Designing a minibinder against FdhE

A histidine on a helix of the bacterial formate dehydrogenase accessory protein FdhE sits amid leucine, isoleucine and methionine side chains. Acidic residues border this hydrophobic patch, and an exposed strand edge runs alongside it. This is the site for our 94-residue minibinder.

Target sequence: MVAKSDWTEGYCPICGKEPKIGEIRKDEEGKRYLFCHQCGFKWYFYRIKCPFCGNDEQQSLAYFEVEGEERYRVDVCNKCWRYIKTVELPKSSEEPNMDVEDIATLHLDMIAYDEGYN

Starting binder: GERRRRRRERRRELYERAKERVEEARKSTDPEEARELVISVFFEFAAGFMSEDQYEDKLEKIRRALDRGNPEAIFEALERSLSFAEYPVRKHIV

All structures and binding effects here are inferred by computation, not observed. The binder's helices cover the target helix around that histidine, His107, while its C-terminal strand pairs with the target's strand near Tyr63 and Glu65. Each trial modifies the best design so far, the incumbent, and substitutions always refer to the binder.

Trial 1 changes arginine 90 to histidine, and the variant is predicted to be on par with the starting design. This strand residue keeps its backbone hydrogen bond to target Glu65 and its packing on Glu67, and adds a hydrogen bond to Glu67. Backbone pairing may matter more here than the side chain. The starting design stays.

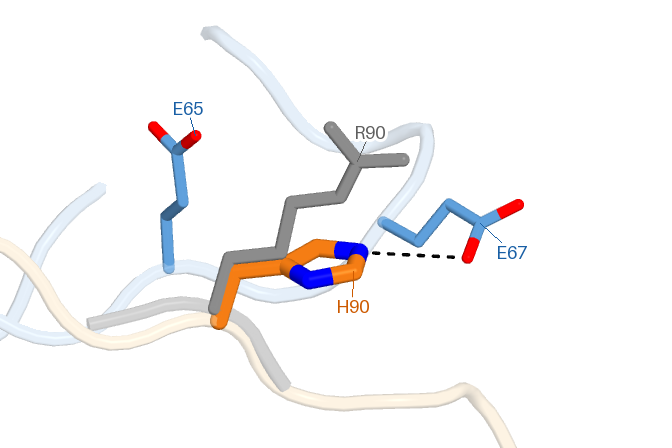
Arginine 90 to histidine beside target Glu65 and Glu67, with the old side chain gray, the new one orange and target residues blue. Here and below, any dashes link polar atoms that lie close in one sampled model; a bond that most other predictions lack is treated as absent in the text.

Trial 2 takes serine 81 to isoleucine, which is predicted to lower binding and is dropped. From the fourth helix, the serine nestles against target Ala104 and hydrogen bonds to His107 and the Leu106 backbone. The variant cannot be placed reliably, so its contacts are unknown, but a branched side chain plausibly crowds this close approach.

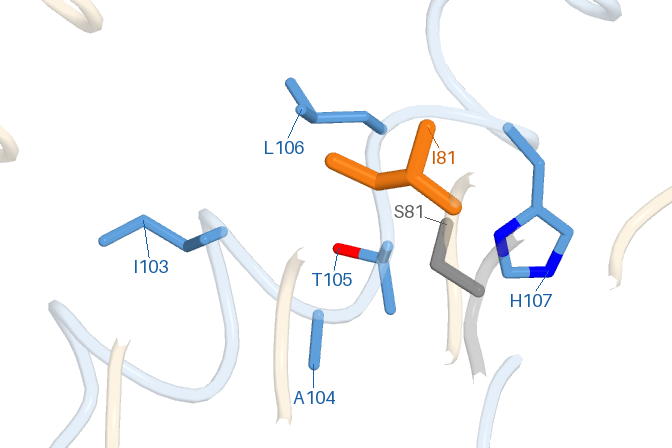
Serine 81 to isoleucine, overlaid on the earlier pose, with target Ile103 through His107.

In trial 3, phenylalanine 49 to methionine is predicted to leave binding unchanged. Both side chains reach from a loop onto target Met110 and Tyr113, suggesting that this contact needs no aromatic ring. The incumbent stands.

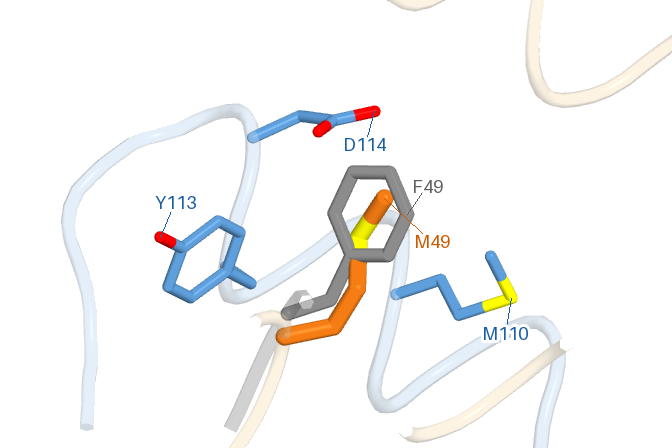
Phenylalanine 49 to methionine near target Met110, Tyr113 and Asp114.

Trial 4, arginine 80 to tyrosine, gives a better predicted binder. The arginine, on the fourth helix, has no lasting target contact. Tyrosine packs against target Glu69, Tyr72, Ala104 and His107 and hydrogen bonds to Glu69. Filling this space apparently outweighs the loss of binder Ser81's hydrogen bonds to His107. Tyr80 is carried forward.

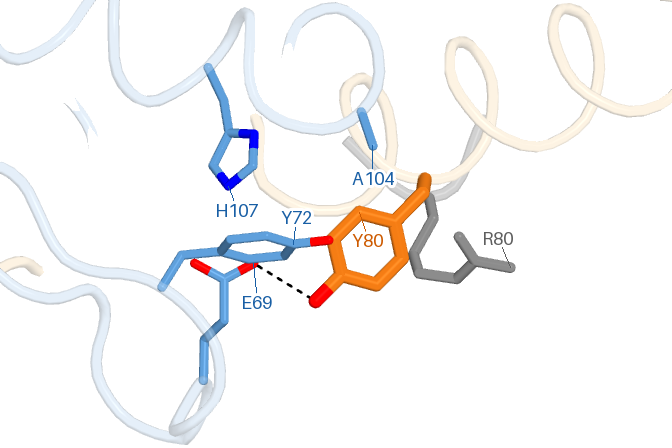
Arginine 80 to tyrosine among target Glu69, Tyr72, Ala104 and His107.

Trial 5 builds glycine 69 to tyrosine and tyrosine 87 to methionine into the incumbent, and the variant is computed to be the stronger binder. Both positions lie in loops. Where glycine made no stable contact, Tyr69 packs on target Asn97 and Asp99 and hydrogen bonds to Asp99. Met87 simply inherits the contact with target Val66. The added tyrosine is the more obvious explanation, but neither substitution is tested alone. Both are kept.

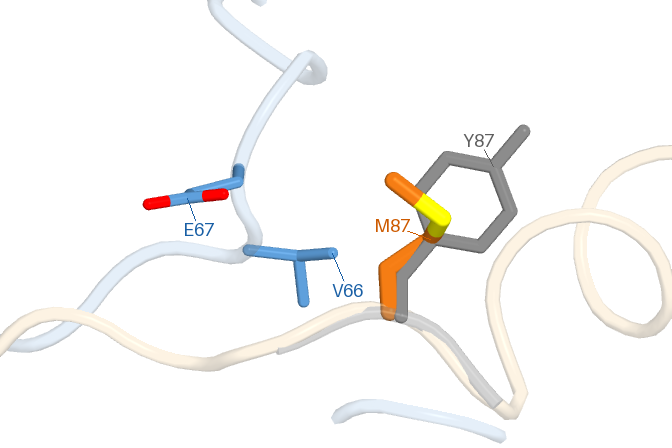
Tyrosine 87 to methionine beside target Val66 and Glu67.

Trial 6 changes alanine 77 to asparagine, and the variant is expected to bind far more loosely. The alanine, on the fourth helix, fits against target Ile103 and Ala104, whereas asparagine only grazes Ala104. A larger, polar group probably cannot settle into this snug hydrophobic contact. Ala77 stays.

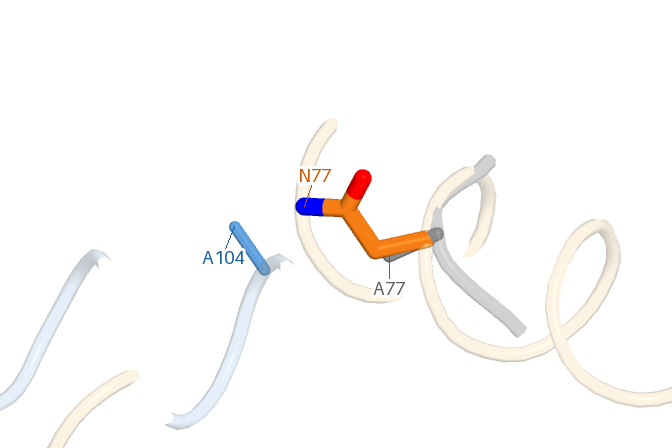
Alanine 77 to asparagine near target Ala104, with the old binder overlaid on the new pose.

In trial 7, phenylalanine 45 to arginine and glutamine 54 to tyrosine together lower predicted binding. Arg45, on the second helix, still lies against target Met110. Tyr54, on the third, retains glutamine's hydrogen bond to target Tyr83 and adds packing on Tyr83 and Tyr113 and a hydrogen bond to the Asp109 backbone. The added contacts do not explain the decline. A charge against the hydrophobic patch might, though the pair cannot be separated. Neither is kept.

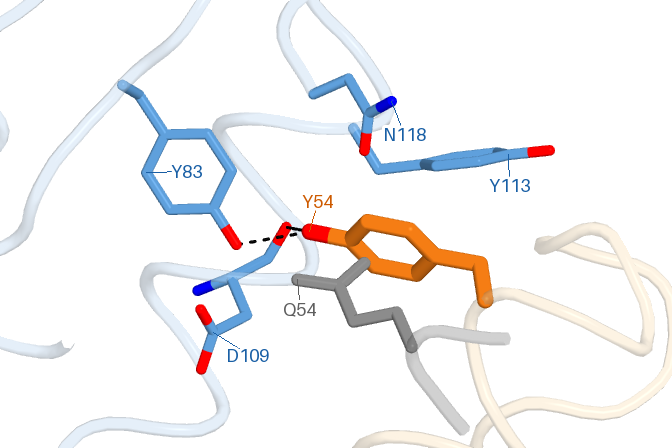
Glutamine 54 to tyrosine among target Tyr83, Asp109, Tyr113 and Asn118.

In trial 8, proline 88 to asparagine is predicted to make no difference to binding. Either residue, just before the binder's strand, packs on target Glu67 and makes a backbone hydrogen bond with it, so the proline ring seems dispensable. The incumbent is retained.

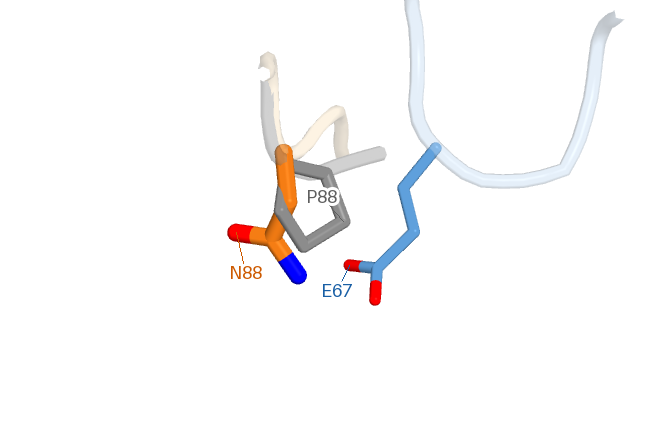
Proline 88 to asparagine beside target Glu67.

Trial 9 combines phenylalanine 42 to methionine, phenylalanine 45 to leucine, lysine 61 to glutamine and alanine 77 to serine: a far worse predicted binder. Met42 still meets target Leu106, Leu45 meets Met110, and Ser77 meets Ile103 and Ala104, while position 61 remains marginal. With so little change in partners, the cause is unclear. A polar group at 77 would echo trial 6, but losing the aromatic rings could also contribute. The set is discarded.

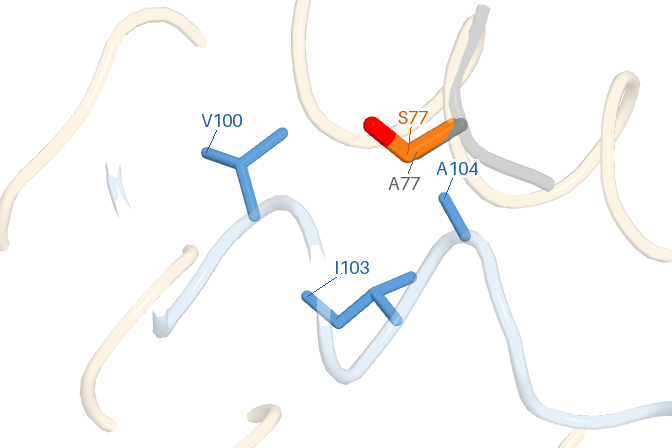
Alanine 77 to serine near target Val100, Ile103 and Ala104.

Trial 10 introduces glutamine 54 to leucine, and the modelled binder is neither stronger nor weaker. The hydrogen bond to target Tyr83 disappears, and leucine merely brushes Tyr83 and Asp109. That bond appears to be worth little. Gln54 remains.

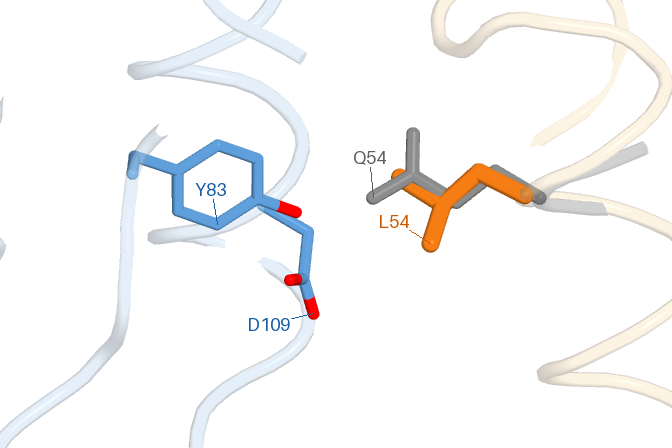
Glutamine 54 to leucine near target Tyr83 and Asp109.

Trial 11 changes phenylalanine 49 to arginine, lysine 61 to leucine, valine 89 to isoleucine and histidine 92 to tyrosine, and the variant is predicted to bind more tightly. Arg49 trades packing on target Met110 for a salt bridge with Asp114, which binder Arg7 and Arg11 give up. On the third helix, Leu61 packs on target Asp102 and Ile103, where lysine made scant contact. In the strand, Ile89 keeps target Phe64 and Ile111 and also reaches Glu65 and Val66, while Tyr92 preserves histidine's contacts with Tyr63 and Glu65. Fuller hydrophobic packing is a plausible reason, but the credit belongs to the group, which becomes the incumbent.

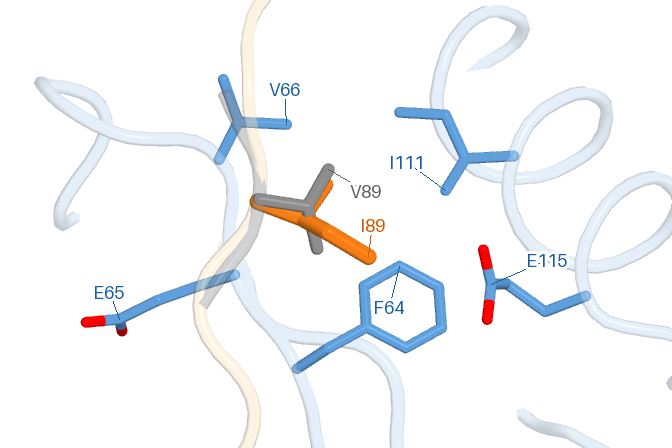
Valine 89 to isoleucine among target Phe64, Glu65, Val66, Ile111 and Glu115.

In trial 12, valine 94 to glutamine raises predicted binding. The binder's C-terminal residue already makes backbone hydrogen bonds to target Gln58 and Leu61 and packs on Leu61 and Ala62. Glutamine keeps these, extends to target Ile48 and Tyr63, and hydrogen bonds to Arg73 and Asp75. Its longer reach and its amide, which can both donate and accept hydrogen bonds, probably suit this mixed surface. Gln94 is adopted.

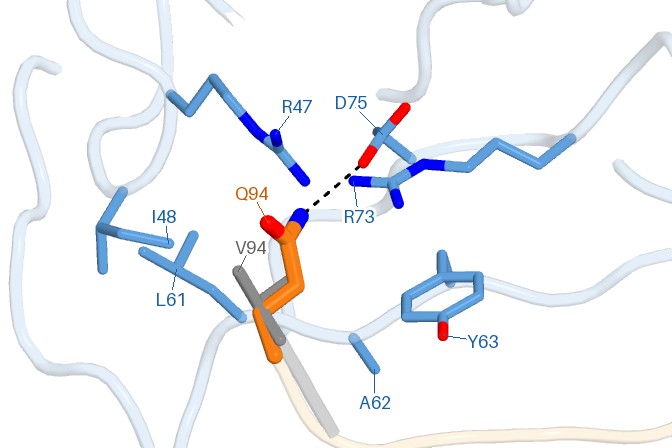
Valine 94 to glutamine among target Ile48, Leu61, Ala62, Tyr63, Arg73 and Asp75.

In trial 13, phenylalanine 45 to valine, tyrosine 80 to methionine, methionine 87 to isoleucine and glutamine 94 to histidine are together predicted to leave binding about the same. Val45 gives up target Leu106 and His107 and hardly reaches Met110, and Met80 retains only Ala104. Ile87 adds target Glu67 to Val66, while His94 keeps glutamine's contacts except the bond to Arg73. The contacts do not explain why these losses cost so little, and they caution against calling Phe45 or Tyr80 indispensable. The incumbent holds.

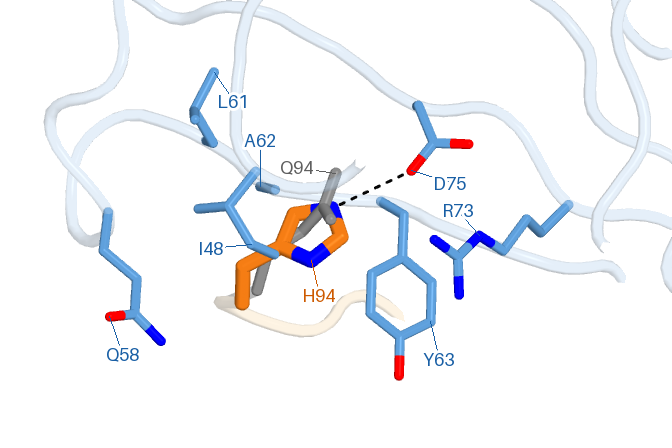
Glutamine 94 to histidine among target Ile48, Gln58, Tyr63, Arg73 and Asp75.

Trial 14 pairs methionine 50 to leucine with serine 81 to tyrosine: a worse predicted binder. Leu50, in a loop, keeps target Met110 and adds Asp109. Tyr81 packs on target Ala104, Leu106, His107 and Met110 but forfeits serine's hydrogen bonds, and binder Phe45 loses His107 and Met110. As with isoleucine, bulk at 81 may be the problem, although Leu50 is not ruled out. Both are dropped.

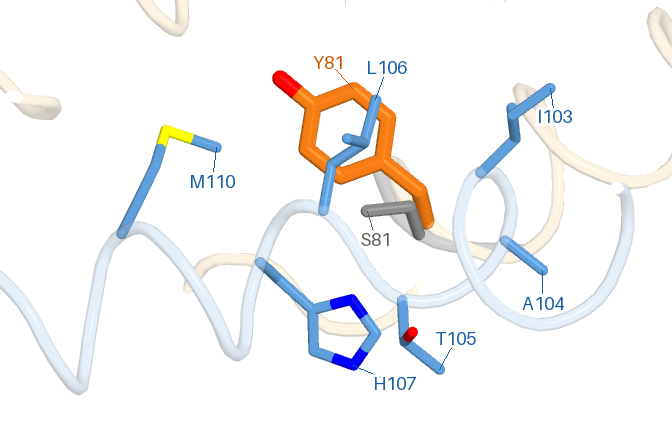
Serine 81 to tyrosine beside target Ile103 through His107 and Met110.

Trial 15 puts arginine 64 to lysine on the incumbent, and the variant is computed to bind no more and no less strongly. The arginine, on the third helix, only skims target His37. Lysine hydrogen bonds to that residue's backbone and forms a salt bridge with target Asp99, but such polar contacts may do little more than replace water. Arg64 stays.

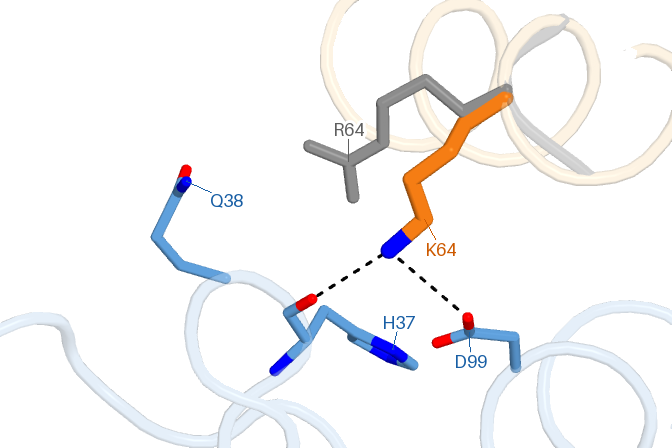
Arginine 64 to lysine near target His37, Gln38 and Asp99.

Trial 16 changes phenylalanine 84 to tyrosine, and predicted binding matches the incumbent's. Either ring packs from the fourth helix onto target Glu69 and His107, and the added hydroxyl finds no partner on the target. Phe84 remains.

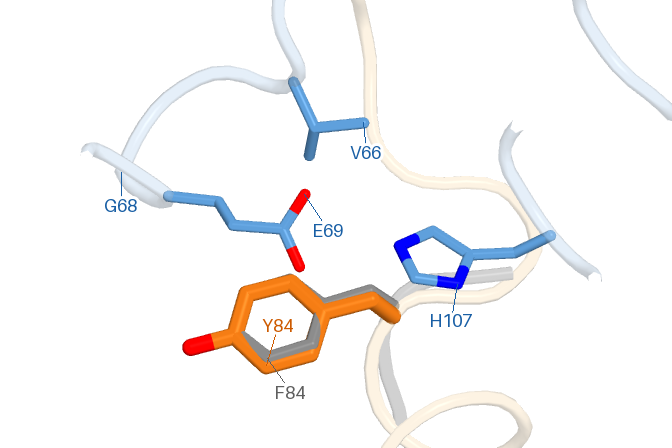
Phenylalanine 84 to tyrosine near target Val66, Gly68, Glu69 and His107.

In trial 17, arginine 35 to lysine keeps predicted binding steady. Neither side chain on the second helix makes lasting contact with the target, and the charge is conserved. The substitution is not taken up.

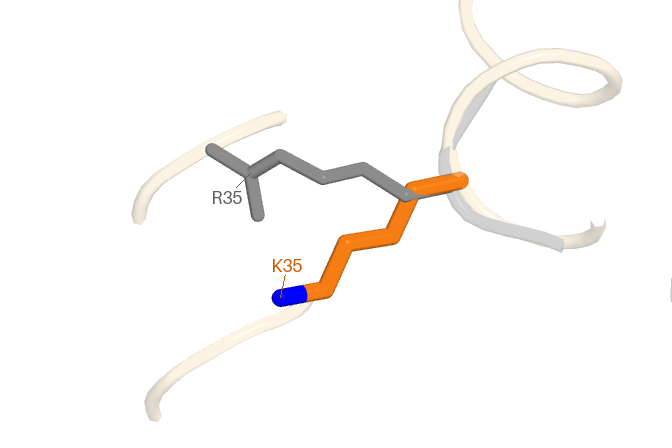
Arginine 35 to lysine, with no target residue close enough to draw.

In trial 18, phenylalanine 45 to glycine, phenylalanine 84 to serine, alanine 85 to leucine and tyrosine 92 to isoleucine are together predicted to weaken binding. Gly45 loses nearly all of phenylalanine's contact with the target helix, and Ser84 keeps target His107 but loses Glu69. Leu85 packs on target His107 and Met110, where alanine only grazed His107. Ile92 still pairs with target Tyr63 but loses its side-chain contacts with Glu65. Binder Ser81 also loses its hydrogen bonds to Leu106 and His107. Removing the aromatic rings may cost more than leucine restores, but no single cause is isolated. The set is dropped.

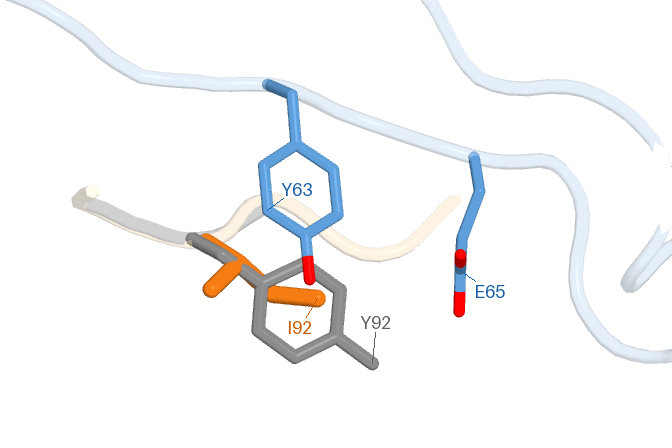
Tyrosine 92 to isoleucine beside target Tyr63 and Glu65.

The best design is therefore the one from trial 12, carrying Arg49, Leu61, Tyr69, Tyr80, Met87, Ile89, Tyr92 and Gln94. It is predicted to bind far better than the start, with a confidently modelled interface.

Final binder: GERRRRRRERRRELYERAKERVEEARKSTDPEEARELVISVFFEFAAGRMSEDQYEDKLELIRRALDRYNPEAIFEALEYSLSFAEMPIRKYIQ

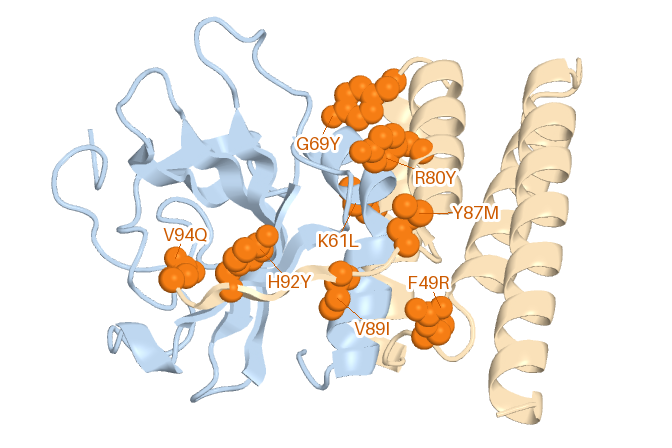
The final complex, with the target pale blue, the binder pale orange and side chains that differ from the start as orange spheres.

For this target, the predictions favor hydrophobic cover over the helix bearing Ile103, Ala104, Leu106, His107 and Met110. Binder Phe42, Phe45, Leu61, Ile62, Leu78 and Phe84 supply it, around small residues where the approach is closest: alanine at 77 and serine at 81. They also favor a binder strand, from about 88 to 94, that pairs with the target's backbone and places a hydrophobic side chain at 89 against target Phe64 and Ile111.

The clearest predicted gains come from side chains that both pack and hydrogen bond: binder Tyr80 toward target Glu69, and Gln94 toward Arg73 and Asp75. Binder Tyr69 does the same at target Asp99, though it is tested only in company. Binder Arg49, Lys58 and Arg68 complement the acidic border, but an extra salt bridge need not help, and positions 49, 54, 64, 88 and 90 tolerate the single substitutions tried. The predictions argue against bulk at 81, larger polar residues at 77 and, more tentatively, removing several aromatic rings from the helical contact at once.